# Minibinder design review: Tc1-like transposase DDE domain-containing protein

The target is a Tc1-like transposase DDE domain-containing protein, or possibly one domain of it.

Target sequence: MARTEDVLAVYERPHDPRFPVACFDERPCVLHGQPVEPRPPVPAQPAAGAQPAKAGRPRRESSPYVRQGTACLLAAFEPGTGQRLVEVSARRTGADYCRFVQALAAADPQAEKIVRVQDNLNTPADAVFYQHLPAAEARVLAARFEGHYTPQNASWLHMVELERSAIARHCLHQRIPTLAELTAHVTACVTQRNAARATVHWQFTLEKARTNLGRHYQKIRATNYPD

Starting minibinder sequence: SFYKEEMLELLDEIFDDIGEEIEAQMDKDGLSEEDKEYVRERYKENRDKMLNYVDENDGVSKQEIMDMLLMIYVSIFRLIEYLHLMNQ

All structures and binding effects here are model predictions, and experiments could show something different.

## 1. N46D/M86Q

N46D/M86Q ranks better than the starting sequence and becomes the working design. In binder helix 2, Asn46 lies against target Trp156, whereas Asp46 hydrogen-bonds to target His158. In helix 3, Gln86 keeps little of methionine's contact with target Arg193. A carboxylate is a good partner for histidine and may explain the gain, though the two mutations are not tested separately.

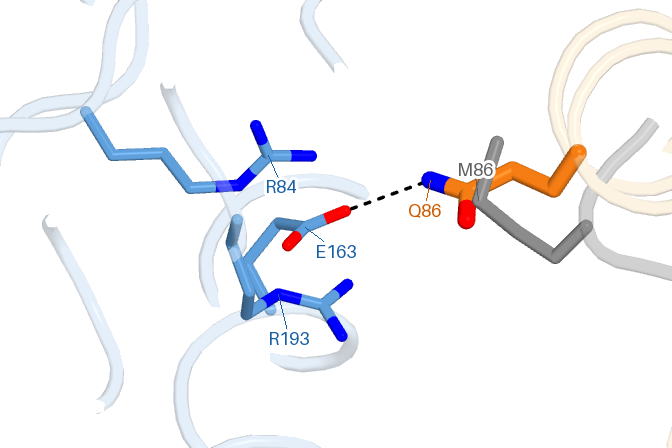
M86Q, with the old side chain in gray, the new one in orange, and target Arg84, Glu163 and Arg193 in blue. These views use one predicted model apiece and draw its polar contacts as dashes; the text follows the consensus of the predictions, so the two can differ.

## 2. Y38M/D67N

The predicted effect of Y38M/D67N is negative, so neither mutation is kept. Binder Met38 reaches target Arg169, where tyrosine only grazed target Glu161. Binder Asn67 removes a negative charge near target Glu5 but gives up packing against target Leu8. Any relief from charge repulsion seems too small to offset the other changes.

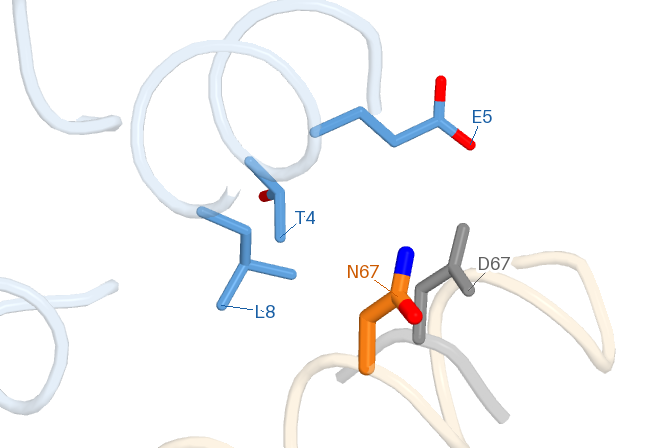
D67N beside target Thr4, Glu5 and Leu8.

## 3. R42K/V74I

R42K/V74I is expected to be a stronger binder, and both mutations join the working design. Binder Arg42 hardly engages the target, but Lys42 rests against target His158 and forms a salt bridge with Glu161. Binder Ile74, one carbon larger than valine, keeps target Leu206 and adds Tyr11 and Phe204. Better charge pairing and a more completely filled hydrophobic site could both contribute.

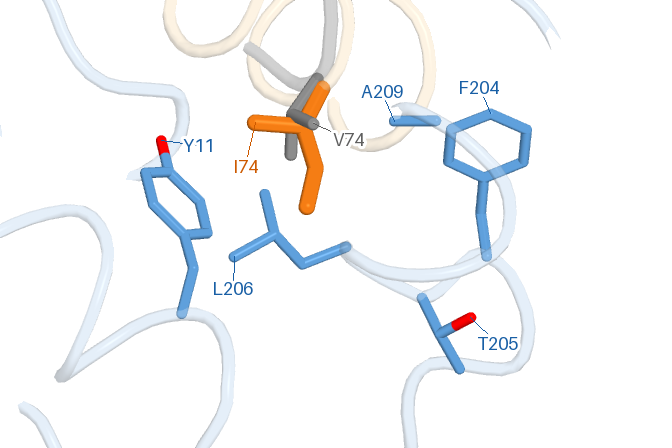
V74I among target Tyr11, Phe204 and Leu206.

## 4. L70M/Y82S

L70M/Y82S scores far below the working design. Binder Met70 touches the same target residues as leucine. Binder Tyr82 packs against target Phe77, Met159, Leu162, Val200 and Trp202 and hydrogen-bonds to Arg84 and Glu163; serine retains only Trp202. Losing both the ring and the long reach of its hydroxyl is the more visible explanation, but methionine may also carry a cost.

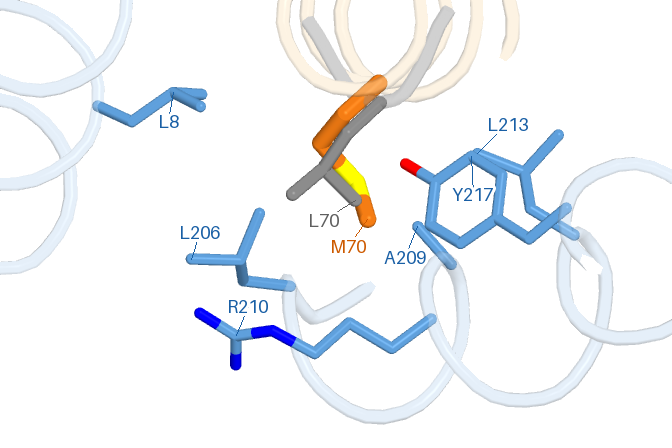
L70M with target Leu8, Leu206, Ala209, Arg210 and Leu213.

## 5. L10M/I74G

L10M/I74G ranks worse and is dropped. In binder helix 1, Met10 keeps target Lys219 and Ile220 and adds Thr223. Binder Gly74 makes a backbone hydrogen bond to target Tyr11 but has no side chain to fill the space between Tyr11, Phe204 and Leu206. That gap, along with glycine's tendency to destabilize helices, probably outweighs the added contacts.

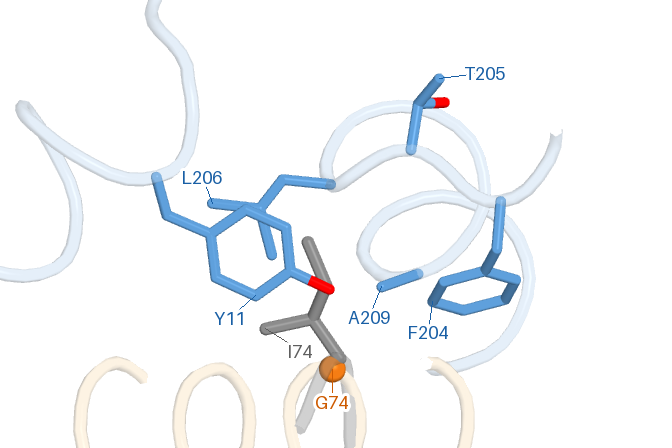
I74G facing target Tyr11, Phe204 and Leu206.

## 6. E64D/L70F

E64D/L70F is expected to be a much weaker binder than the working design. The shorter binder Asp64 nearly loses target Met1. Binder Phe70 keeps leucine's target neighbors, Leu8, Leu206, Ala209, Arg210 and Leu213, while binder Asp67 comes away from target Leu8. A rigid ring may fit this pocket poorly even though it touches the same residues.

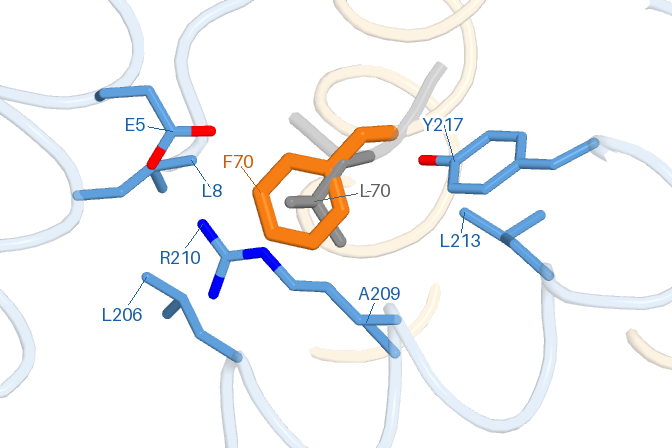
L70F surrounded by target Leu8, Leu206, Ala209, Arg210 and Leu213.

## 7. Y3F/K42R

Y3F/K42R has a negative predicted effect and is not carried forward. Binder Phe3 covers target Asn224, Tyr225 and Pro226 just as tyrosine does. Binder Arg42 stays against target His158 but lacks the salt bridge to Glu161. As in step 3, lysine appears to position its charge better here, although the missing tyrosine hydroxyl could also matter.

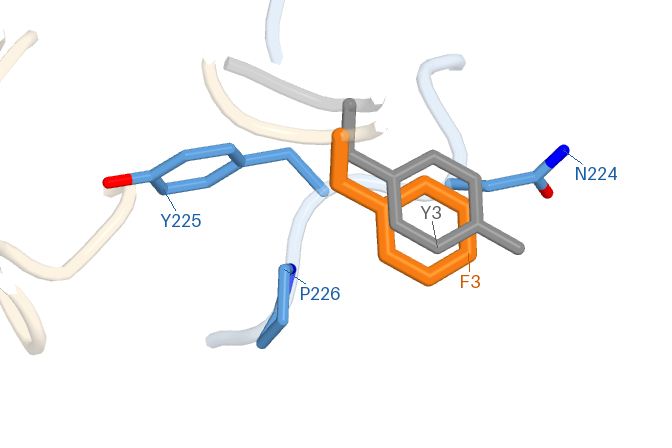
Y3F next to target Asn224, Tyr225 and Pro226.

## 8. M66K/L70F

M66K/L70F ranks far worse than the working design. Binder Lys66 keeps target Tyr217 and Ile220 but loses Arg221, plausibly because the two positive charges repel. Binder Phe70 again has the same partners as leucine. Large losses here and in step 6 cast suspicion on the shared phenylalanine without isolating its effect.

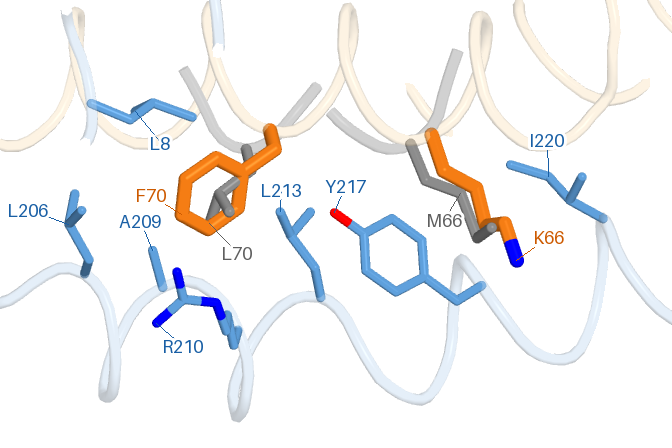
M66K and L70F with target Leu8, Leu206, Leu213, Tyr217 and Ile220.

## 9. K4L/L79A

K4L/L79A scores below the working design. Binder position 4 only brushes target Tyr225 with either side chain. Binder Leu79 leans on target His158, which the small Ala79 scarcely reaches, and the hydrogen bond from binder Ser75 to target Tyr11 also disappears. Reduced packing along helix 3 is a reasonable explanation.

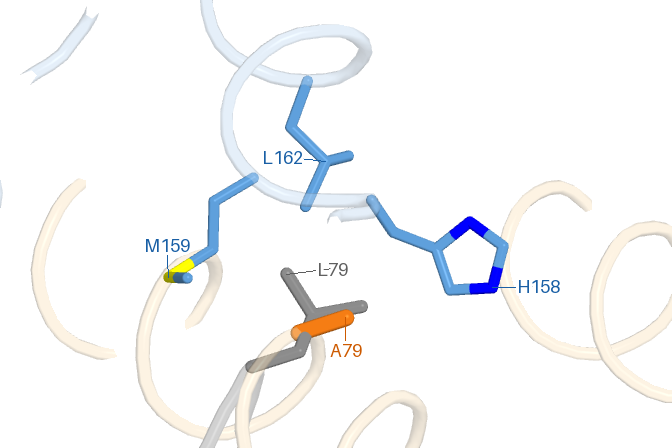
L79A near target His158, Met159 and Leu162.

## 10. E34R/E81R

The predicted effect of E34R/E81R is strongly negative, and the pair is discarded. Binder Arg34 gains contact with target Arg169, bringing like charges together. Binder Glu81 lies against target Trp202 and Gln203 and hydrogen-bonds to the backbone of Gln203 and Phe204, while Arg81 finds no lasting partner. Arginine's side chain cannot accept hydrogen bonds from backbone amides as a carboxylate does, which probably contributes to the loss.

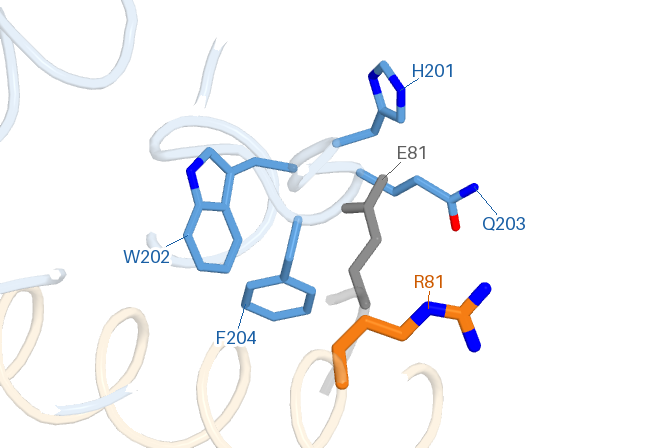
E81R alongside target His201, Trp202, Gln203 and Phe204.

## 11. K42R/K62R

K42R/K62R scores far below the working design. Binder Arg42 loses target His158 and Glu161, and binder Tyr38 and Asp46 lose their hydrogen bonds to that histidine. Binder Arg62 preserves most of lysine's contacts with the target's C-terminal segment and adds a salt bridge to Asp227, though it no longer packs against Arg221. The new ion pair apparently cannot compensate for a loosened helix 2.

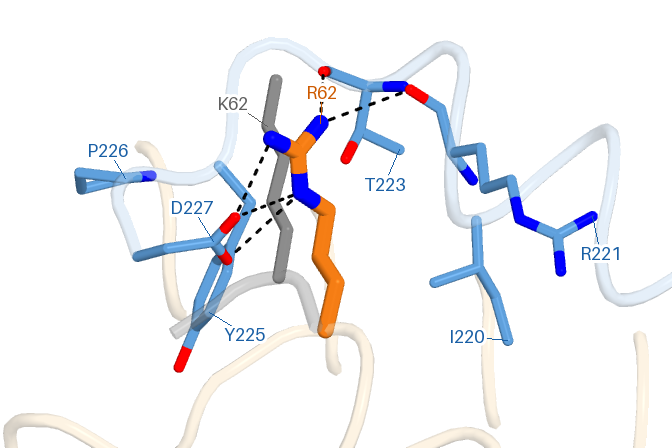
K62R with target Ile220, Arg221, Thr223, Tyr225 and Asp227.

## 12. M66L/S75H

M66L/S75H is expected to be a far weaker binder and is set aside. Binder Leu66 retains methionine's contacts with target Tyr217, Ile220 and Arg221. Binder Ser75 fits against target Ala154 and Ser155, hydrogen-bonding to Tyr11 and the Ser155 backbone. Histidine exchanges all of this for contact with target Trp156, suggesting that the site has little room for a ring.

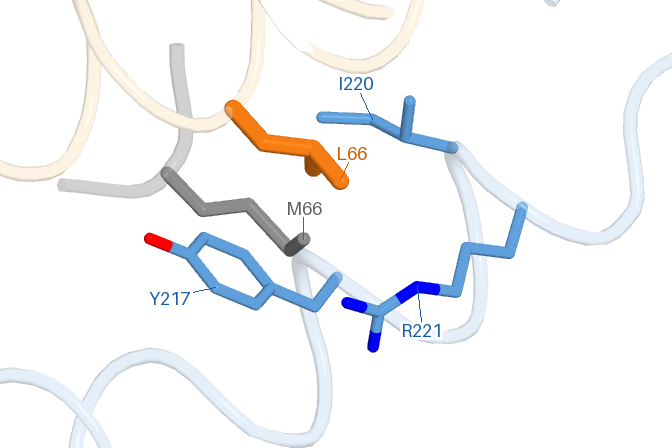
M66L beside target Tyr217, Ile220 and Arg221.

## 13. D67S/L85I

D67S/L85I ranks about the same, leaving the working design unchanged. Binder Ser67 replaces the like-charge approach to target Glu5 with a hydrogen bond but loses packing against target Leu8. Binder Ile85 meets target Val200 as leucine does. The gain and loss at position 67 may cancel, whereas asparagine in step 2 gives up the packing without gaining the bond.

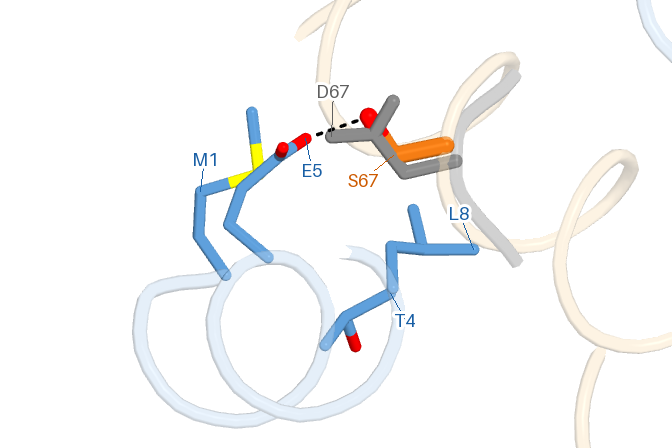
D67S near target Met1, Thr4, Glu5 and Leu8.

## 14. D46N/M66I

D46N/M66I ranks much worse than the working design. Binder Asp46 hydrogen-bonds to target Asn153 and His158, but Asn46 returns to target Trp156, and binder Tyr38 and Lys42 also lose their hold on the histidine. Binder Ile66 keeps its packing partners but loses the backbone hydrogen bond to target Tyr217. Together with step 1, this suggests that aspartate helps seat helix 2.

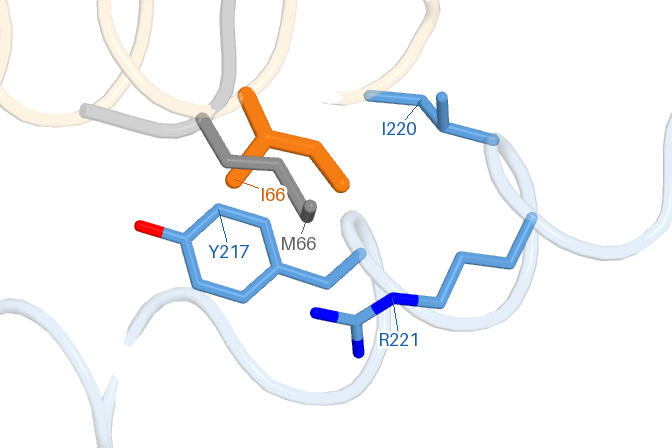
M66I with target Tyr217, Ile220 and Arg221.

## 15. M66I/I74V

For M66I/I74V the predicted effect is negative, so the working design stands. Binder Ile66 again lacks the bond to target Tyr217, perhaps because branching near the backbone strains the helix. Binder Val74 touches target Tyr11 and Leu206 but falls short of Phe204. Steps 3 and 5 also point toward isoleucine at this position, though always alongside a second mutation.

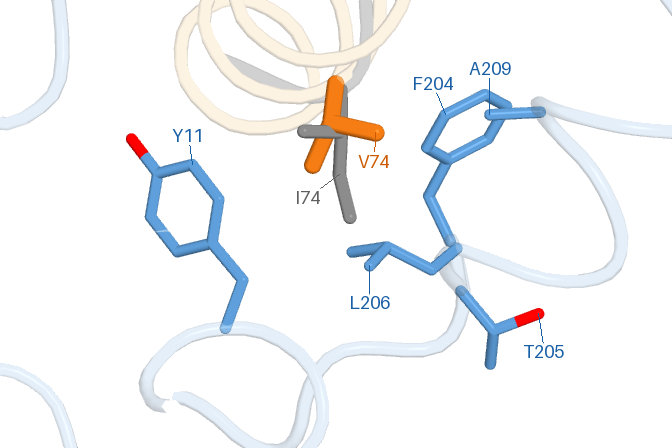
I74V among target Tyr11, Phe204 and Leu206.

## 16. K42Q/E64W

K42Q/E64W scores below the working design. Binder Gln42 stays against target His158 and hydrogen-bonds to it, but a neutral amide cannot maintain the salt bridge with target Glu161. Binder Trp64, for all its bulk, contacts only target Met1, as glutamate does. The missing ion pair is a plausible cause, consistent with the arginine variants.

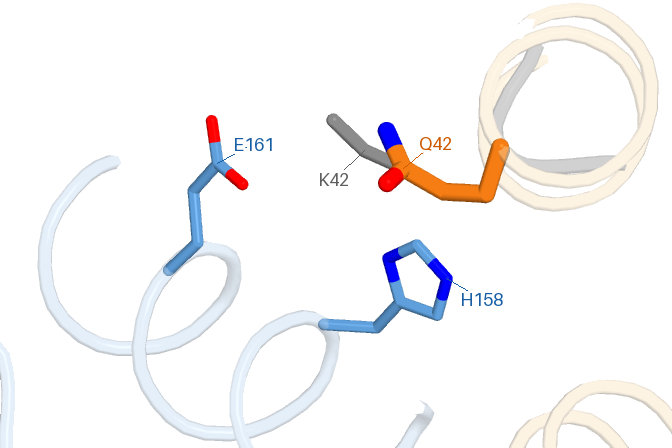
K42Q facing target His158 and Glu161.

## 17. V60F/E81H

V60F/E81H is expected to be a much weaker binder and is not adopted. In a binder loop, Phe60 keeps the backbone hydrogen bond to target Tyr225 and adds contact with Met1. Binder His81 has no stable target contact, the binder shifts position, and its Tyr38 and Lys42 disengage from target His158. As in step 10, losing glutamate's bonds to the target backbone is a likely contributor.

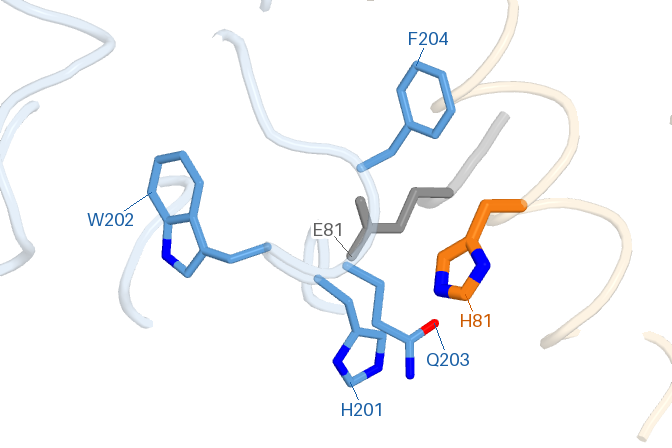
E81H next to target His201, Trp202, Gln203 and Phe204.

## The final design and what the target favors

The best design comes from step 3. It carries R42K/N46D/V74I/M86Q, ranks far better than the start, and has a confidently predicted interface.

Final sequence: SFYKEEMLELLDEIFDDIGEEIEAQMDKDGLSEEDKEYVREKYKEDRDKMLNYVDENDGVSKQEIMDMLLMIYISIFRLIEYLHLQNQ

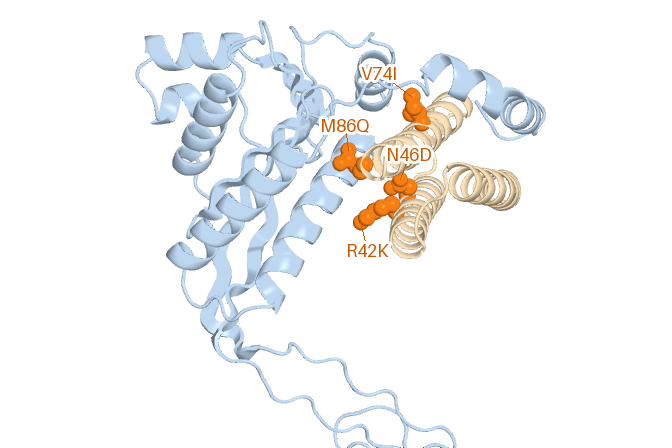
The final complex, with the target in pale blue, the binder in pale orange, and the R42K/N46D/V74I/M86Q side chains as orange spheres.

Because every step pairs two mutations, preferences at individual positions are inferences. Binder helix 3 carries most of the interface. The predictions favor aliphatic side chains of the right shape at its center: Leu70 against target Leu8, Leu206 and Leu213, and Ile74 against target Tyr11 and Phe204, flanked by binder Met66 and Leu79. They also favor specific polar partners: a small Ser75 by target Tyr11 and Ser155, an acidic Glu81 at the target's Gln203–Phe204 backbone, and Tyr82 combining ring packing with bonds to target Arg84 and Glu163.

On binder helix 2, the predictions favor Lys42 paired with target Glu161 and Asp46 bonded to target Asn153 and His158. Binder Lys62 and the hydrophobic face of helix 1 hold the target's C-terminal segment, while binder positions 67 and 85 tolerate serine and isoleucine together.

The predictions argue against phenylalanine or methionine at binder position 70, smaller residues at 74, 79 or 82, a ring at 75, and the tested replacements for Met66 and Glu81. Even substitutions that preserve charge or contact partners appear in much lower-ranked designs, so the modelled interface seems to depend on exact side-chain shape and reach.